The target was an RNA-binding S4 domain-containing protein from Sphingorhabdus sp.

Target sequence (residues written without a prefix): MRIDKLLFFLRFAKSRTLAQVWAESGHIRVNSRRVEKASLSIAIGDVITLPKGDAVVTFKLMSMPVRRGPACEAGLCYQLMD

Starting antibody Fv (heavy chain H:, light chain L:, each numbered sequentially): VH: EVQLQQSGPELVQPGASVKISCKTSGYPFGYLDYHWVKQSHGKSLEWIGGINLVEDTISYKQSFKDKATLTVDKSSSTAYMELNSLTSEDSAVYYCATLLFDYWGQGTLVTVSA VL: DILLTQSPAILSVSPGERVSFSCRASQSVNTSFHWFQQRINGSPRLLIEYASFLGSGIPSRFSGSGSGTDFTLTINSVESEDIADYYCQQGFNGQRTFGSGTKLEIK

Modelled complex:
Amino acid sequence: MRIDKLLFFLRFAKSRTLAQVWAESGHIRVNSRRVEKASLSIAIGDVITLPKGDAVVTFKLMSMPVRRGPACEAGLCYQLMD
Amino acid sequence: EVQLQQSGPELVQPGASVKISCKTSGYPFGYLDYHWVKQSHGKSLEWIGGINLVEDTISYKQSFKDKATLTVDKSSSTAYMELNSLTSEDSAVYYCATLLFDYWGQGTLVTVSA
Amino acid sequence: DILLTQSPAILSVSPGERVSFSCRASQSVNTSFHWFQQRINGSPRLLIEYASFLGSGIPSRFSGSGSGTDFTLTINSVESEDIADYYCQQGFNGQRTFGSGTKLEIK
Repeated sequence: MRIDKLLFFLRFAKSRTLAQVWAESGHIRVNSRRVEKASLSIAIGDVITLPKGDAVVTFKLMSMPVRRGPACEAGLCYQLMD
Repeated sequence: EVQLQQSGPELVQPGASVKISCKTSGYPFGYLDYHWVKQSHGKSLEWIGGINLVEDTISYKQSFKDKATLTVDKSSSTAYMELNSLTSEDSAVYYCATLLFDYWGQGTLVTVSA
Repeated sequence: DILLTQSPAILSVSPGERVSFSCRASQSVNTSFHWFQQRINGSPRLLIEYASFLGSGIPSRFSGSGSGTDFTLTINSVESEDIADYYCQQGFNGQRTFGSGTKLEIK
């Protein structure tokens, strides 16, 4: 799944357009590498790091979301890391 | 590919106002954050304030609230900072920065001469 | 206001040496902490964001660590191009503060 679609489905971005623009900002990292393209493919087990508010959020993708569902459904797809 | 171009140097009299521009290319304008930073000669960096276009918020450092006014013009992809009631203490280089300080303008020298 | 205390004011080292820059915040800023380089006559350049993440195009000899109040920037093997001033910045609660800077000199 594309990183921009993933961010939208997991509810880290509130719109598809914001997810795409944010993924191309250079401040999101996948497996410690800066994301350059919003089309970057994400696999289960990948570690994503992104700015949120005053801090950074890091998570491991545990399963692939099939839609933008409610927050509890999205939360089952990933594991927060410190 | 993201580039910031600031307006040129300003030589102004005490009591005047100046408006510095920061034009951005290479990223969608409505998704930028802008920050303005003062650096007096031989001194440290001082944050003045910022605009977040995603959150639609403006913040100022308290000491600059009555000195600086931050605005944007979407049609020209340009951010502005206006400094009012200039004194010699306002003589400095002023920077704009965007995308969480990842990109910086070249700086604008403001000289307030008596 | 959150104050940032950088130490020392000047570091003087030989090429190839490891060097560390220290910055302390007057209260916890979690990981909302960043490092900048400024060469003579240049604009500031982002080195490290969120305490430990490299900025765009920053060489791997740079690293950052810390959380809360105590933060460190490290250059593993100093090169002549690293001659610059180094500034810490905090961004907690939408406000920004810079440290007073540390000048790096090469012997």

Every structure and binding outcome here came from computation, not from experiment.

## Round 1: L:Y50 and L:L54

L:Y50->F/L:L54->F changed two CDR-L2 residues. The tyrosine had packed against the target's P51, A55 and V56, while the leucine's backbone had hydrogen-bonded to R29.

The pair was predicted to diminish binding sharply. The antibody could not be placed reliably, so neither the missing hydroxyl nor the added ring could be singled out.

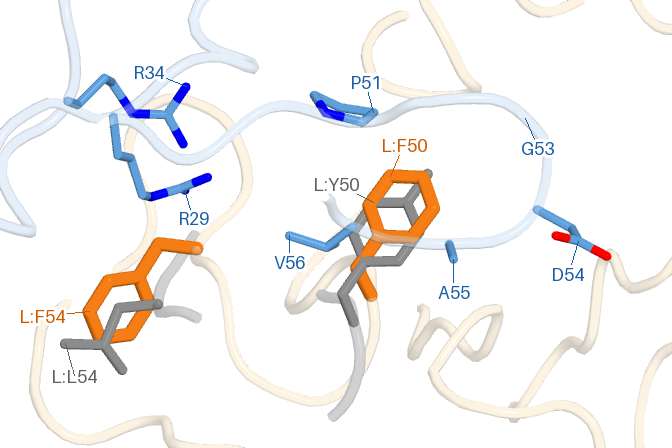
L:Y50->F/L:L54->F near R29, P51, A55 and V56, with old side chains gray, new ones orange and target residues blue. In every panel, a dashed line is a polar contact in that particular model; the text follows the consensus of the predictions, so the two can differ.

## Round 2: L:Y50 and L:G94

L:Y50->F/L:G94->S combined the same hydroxyl removal with a serine in CDR-L3, where glycine had grazed D54.

Predicted binding diminished. L:F50 kept the tyrosine's packing partners and L:S94 hydrogen-bonded to D54, but L:F92 came away from D54 and H:P28 from V21. The new hydrogen bonding may not have repaid that lost packing.

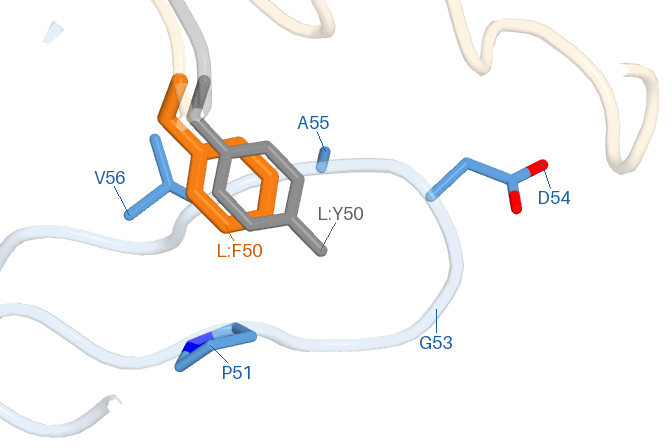
L:Y50->F beside P51, A55 and V56.

## Round 3: L:S32

L:S32->P replaced a CDR-L1 serine that rested against D54.

This alone was predicted to diminish binding severely, leaving no dependable model of the complex. Proline lacks both a hydroxyl and a backbone NH, and it restricts loop shape, any of which could have spoiled the fit against D54.

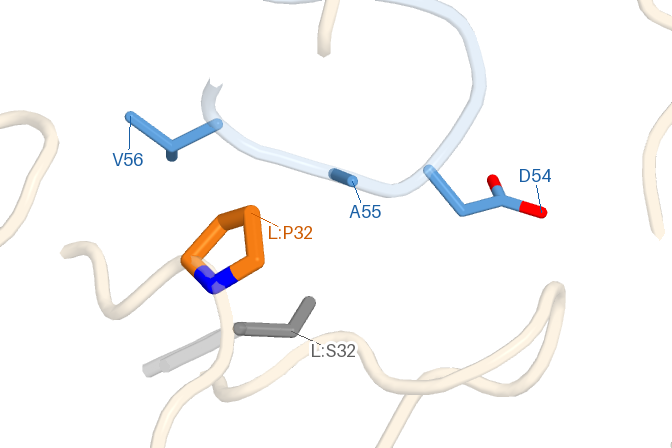
L:S32->P with D54, A55 and V56.

## Round 4: L:T31 and L:N93

In L:T31->Y/L:N93->L, the CDR-L1 threonine had brushed D54, A55 and V56, and the CDR-L3 asparagine had hydrogen-bonded to D54 through its backbone.

Modelled binding diminished steeply, and the binding position became uncertain. A bulky ring and a greasy leucine may have been poor neighbors for the charged aspartate, though their effects could not be separated.

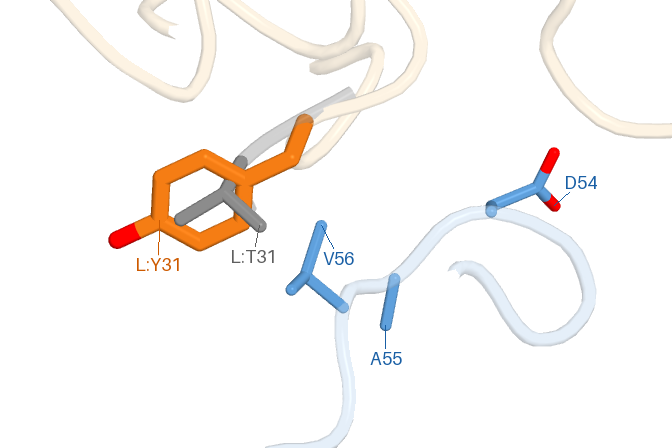
L:T31->Y near D54, A55 and V56.

## Round 5: L:S56

L:S56->R put a long, positive side chain in CDR-L2, where serine had only just reached R34.

The substitution was predicted to boost binding and entered the working design. The contacts did not explain why: the arginine also merely skimmed R34, which lost its salt bridges to H:D102 and L:E49. Those bridges were apparently dispensable.

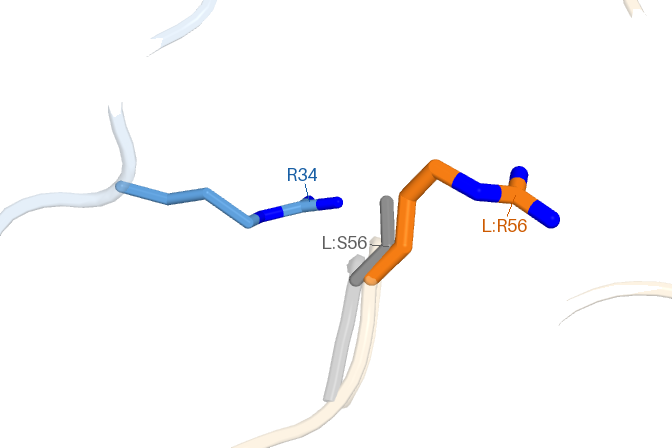
L:S56->R next to R34.

## Round 6: H:L100 and L:T31

H:L100->R/L:T31->R introduced two arginines. The CDR-H3 leucine had packed against H27 and P51, and the threonine had lightly touched D54 through V56.

Expected binding diminished greatly. H:R100 retained the packing and hydrogen-bonded to the G53 backbone, while L:R31 only grazed V56. Burying a charge where leucine had sat may have been costly, as may adding positive charge against an already basic target.

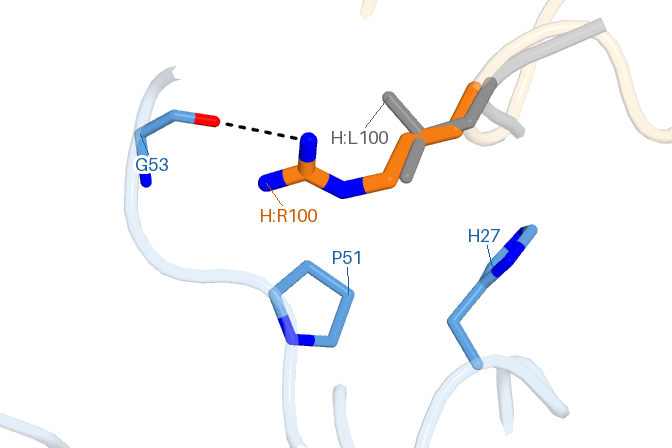
H:L100->R with H27, P51 and G53.

## Round 7: L:T31 and L:G55

L:T31->L/L:G55->E altered the threonine at the edge of D54 through V56, and a CDR-L2 glycine in faint contact with R34.

The prediction was for much diminished binding. The glutamate approached R29 and R34 without forming a salt bridge, and the leucine only brushed V56 and T58. L:R56 paired with E36, but L:S32 lost a hydrogen bond to the D54 backbone and H:Y27 its packing on S25. The larger side chains may have nudged the antibody out of position.

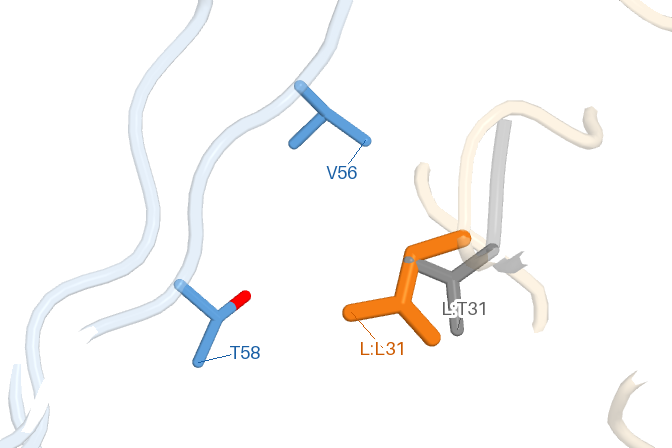
L:T31->L near V56 and T58, with the old binder overlaid on the new pose.

## Round 8: H:L100 and L:G91

H:L100->V/L:G91->A shortened the leucine lying against H27 and P51, and added a methyl to a CDR-L3 glycine that skimmed D54.

Together they were predicted to diminish binding heavily. Valine lost P51 and scarcely reached H27, while alanine gained nothing. New salt bridges from L:E49 to R34 and L:R56 to E36 did not rescue the design, suggesting that the leucine's packing mattered more, although the alanine may have shared the blame.

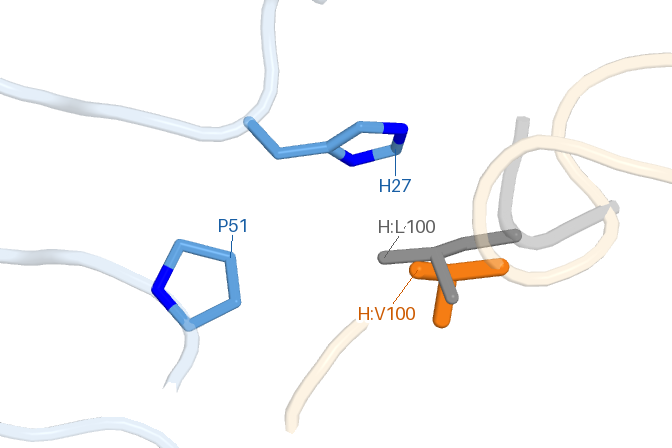
H:L100->V beside H27 and P51.

## Round 9: L:S32

L:S32->T added a methyl to the serine that packed on D54 and hydrogen-bonded to its backbone.

Computed binding diminished. Threonine kept both interactions, and L:E49 regained its salt bridge with R34, so the contacts offered no clear cause. Taken with the proline result, this hinted at a tight spot best suited to serine.

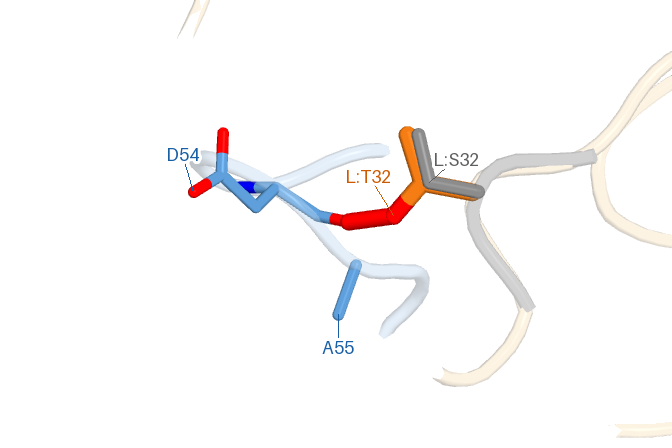
L:S32->T against D54 and A55.

## Round 10: H:Y31 and L:L54

H:Y31->R/L:L54->F replaced a CDR-H1 tyrosine that packed on L18 and V21 in the target's helix, along with the leucine whose backbone bonded to R29.

Predicted binding was essentially unchanged, and the working design stayed as it was. H:R31 kept V21 and formed a salt bridge with E24, while the L:F54 backbone bonded to R29 and R34. However, H:Y27 lost its hold on V21 and S25, so gains and losses plausibly cancelled.

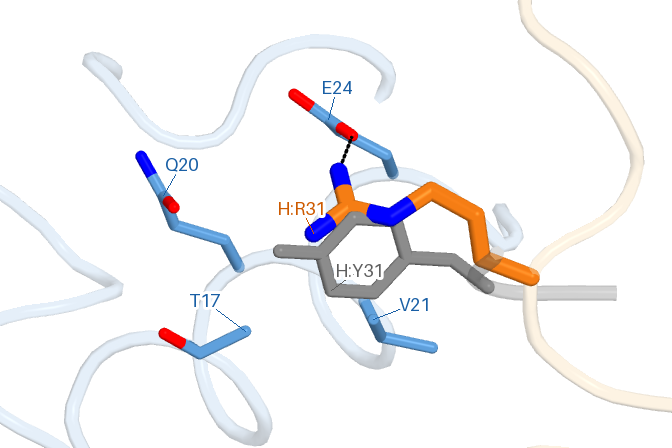
H:Y31->R near Q20, V21 and E24, with the old binder overlaid on the new pose.

## Round 11: L:F53

L:F53->Y added a hydroxyl to the CDR-L2 ring lying across R29, T49 and V56.

This made little difference to modelled binding and was not kept. Tyrosine packed against the same residues without gaining a hydrogen bond, which suggested that the ring did the work.

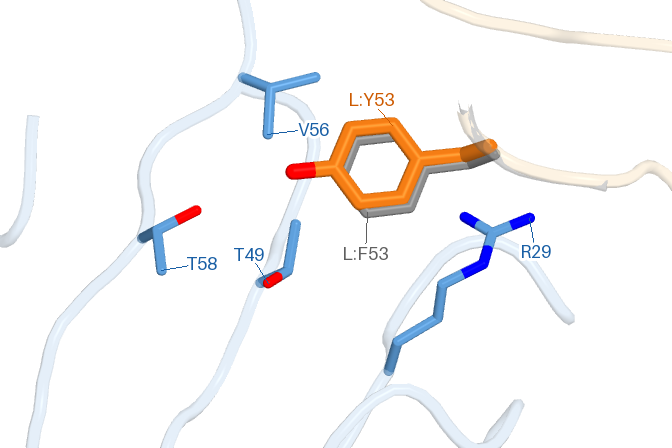
L:F53->Y with R29, T49 and V56.

## Round 12: H:Y31 and L:Y50

H:Y31->H/L:Y50->N exchanged two tyrosines for smaller polar residues. The first had covered L18 and V21, the second P51, A55 and V56.

Binding was predicted to diminish drastically, and no trustworthy pose emerged. Since H:Y31 had been replaced in round 10 without a net penalty, stripping the L:Y50 ring from its hydrophobic patch seemed the likelier cause, though this was not tested alone.

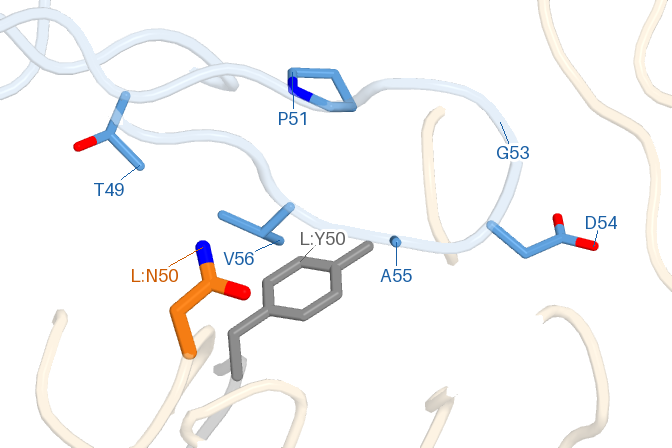
L:Y50->N beside P51, A55 and V56.

## Round 13: H:D102

H:D102->G removed a CDR-H3 side chain that leaned on H27.

The change was predicted to diminish binding. Glycine made no lasting contact with the target, and L:S32 lost its hydrogen bond to the D54 backbone. The aspartate probably offered the histidine a polar partner, and glycine may also have loosened the loop.

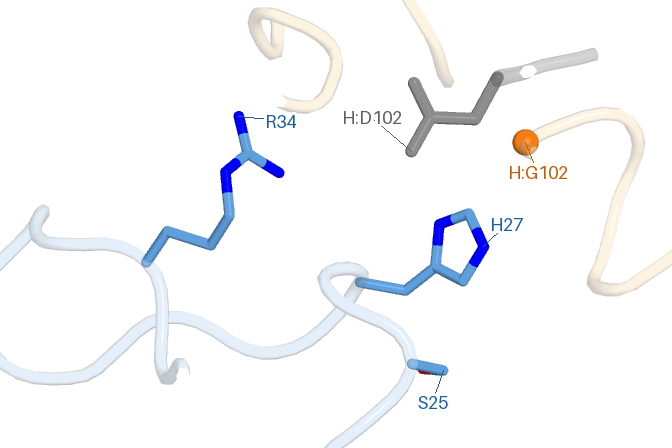
H:D102->G near S25, H27 and R34.

## Round 14: H:L100 and L:R56

H:L100->S/L:R56->Q replaced the leucine packed on H27 and P51, and the arginine at the fringe of R34.

Expected binding diminished dramatically, with no convincing placement of the antibody. Serine was presumably too small and polar to stand in for leucine, but the pair also removed the arginine favored in round 5, so either could have contributed.

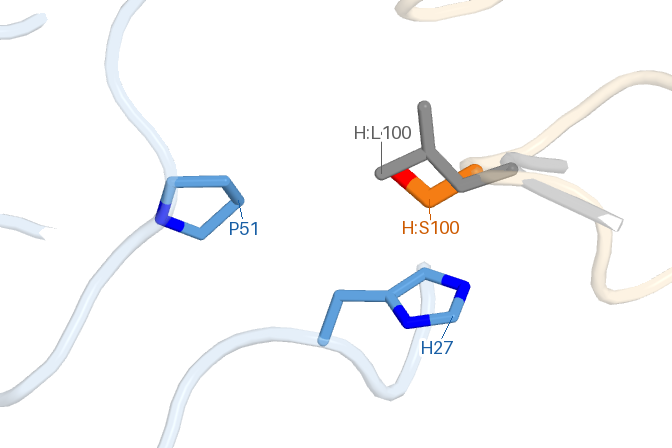
H:L100->S with H27 and P51.

## Round 15: H:F29 and H:L99

In H:F29->H/H:L99->F, the CDR-H1 phenylalanine had made no consistent target contact, and the CDR-H3 leucine had hydrogen-bonded to H27 through its backbone.

A boost in binding was predicted, and both substitutions joined the working design. H:H29 packed on Q20, while H:F99 kept the backbone bond and reached V21 and S25. H:L32 settled against V21 and W22, and H:Y27 shifted toward E24, giving up its V21 hydrogen bond and S25 packing. H:Y31 left L18. Broader coverage of the helix was a likely reason, though neither substitution could be credited alone.

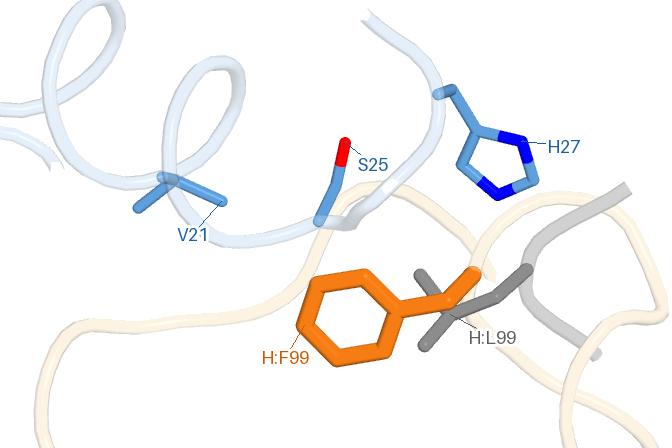
H:L99->F beside V21, S25 and H27.

## Round 16: H:E55 and L:F92

H:E55->D/L:F92->L shortened a CDR-H2 glutamate that formed a salt bridge with K14, and replaced a CDR-L3 ring that packed on D54.

Predicted binding held roughly level, and the pair was not carried forward. The aspartate lost K14, the leucine only grazed D54, and a few other contacts loosened. Both original interactions therefore seemed to be minor contributors.

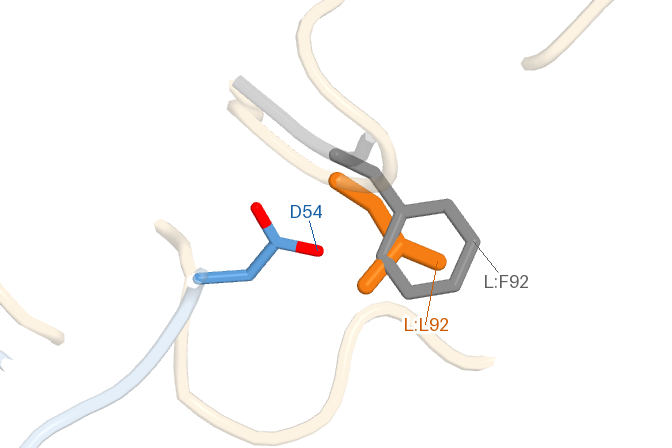
L:F92->L next to D54.

## Round 17: H:F99 and L:L54

H:F99->T/L:L54->E changed two residues that made backbone hydrogen bonds: the phenylalanine to H27, and the leucine to R29 and R34. The ring had also packed on V21 and S25.

The pair was predicted to boost binding and became part of the working design. The backbone bonds survived, and threonine still touched S25. H:Y27 and H:L32 closed in on S25, and H:D102 hydrogen-bonded to H27, though L:E49 lost its salt bridge with R29. The smaller threonine may have let its neighbors approach the helix. The glutamate formed no salt bridge but may have suited the positive surroundings.

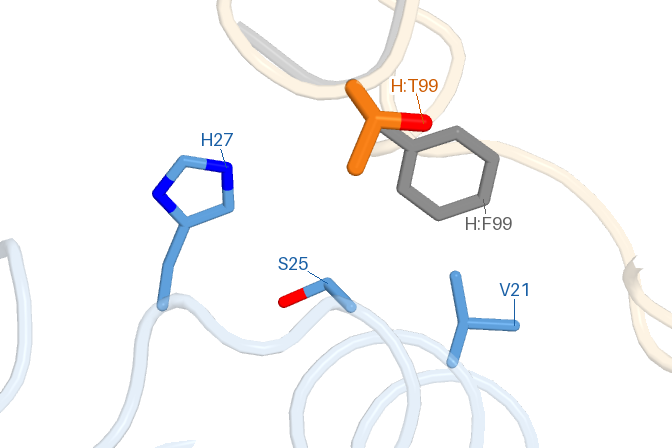
H:F99->T with V21, S25 and H27.

## What the predictions favored

The best design overall carried H:F29->H/H:L99->T/L:L54->E/L:S56->R. It had a confidently modelled interface and was predicted to bind far better than the starting antibody.

Final sequence: VH: EVQLQQSGPELVQPGASVKISCKTSGYPHGYLDYHWVKQSHGKSLEWIGGINLVEDTISYKQSFKDKATLTVDKSSSTAYMELNSLTSEDSAVYYCATTLFDYWGQGTLVTVSA VL: DILLTQSPAILSVSPGERVSFSCRASQSVNTSFHWFQQRINGSPRLLIEYASFEGRGIPSRFSGSGSGTDFTLTINSVESEDIADYYCQQGFNGQRTFGSGTKLEIK

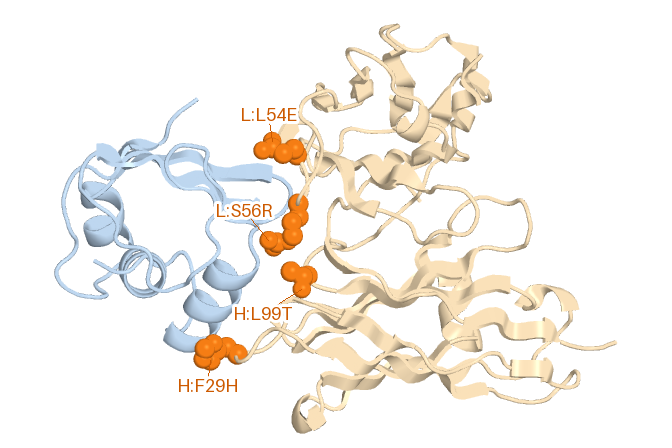
The final complex, with the target pale blue, the binder pale orange and side chains that differ from the start as orange spheres.

Around H27, the predictions favored leucine at H:100, which finally packed on W22 and H27, with acidic hydrogen-bond partners at H:102 and L:49. On the neighboring helix, they favored hydrophobic H:L32 and H:V54 against L18, V21 and W22, with the polar rings of H:Y27 and H:H29 reaching E24.

The target's strands were best matched by aromatic rings: tyrosine at L:50 over P51, A55 and V56, and phenylalanine or tyrosine at L:53. Beside D54, small polar residues fared best, particularly L:S32. Near R34, arginine was preferred over serine at L:56, and it ultimately formed a salt bridge with E36. H:99 and L:54 bonded through their backbones and accepted varied side chains, ending as threonine and glutamate.

The predictions argued against proline or threonine at L:32 and glycine at H:102. Every design that replaced H:L100 or L:Y50, or enlarged L:T31, also fared worse, although always with a second substitution present. Extra salt bridges alone were a poor guide, and the models generally favored preserving close packing and backbone hydrogen bonds.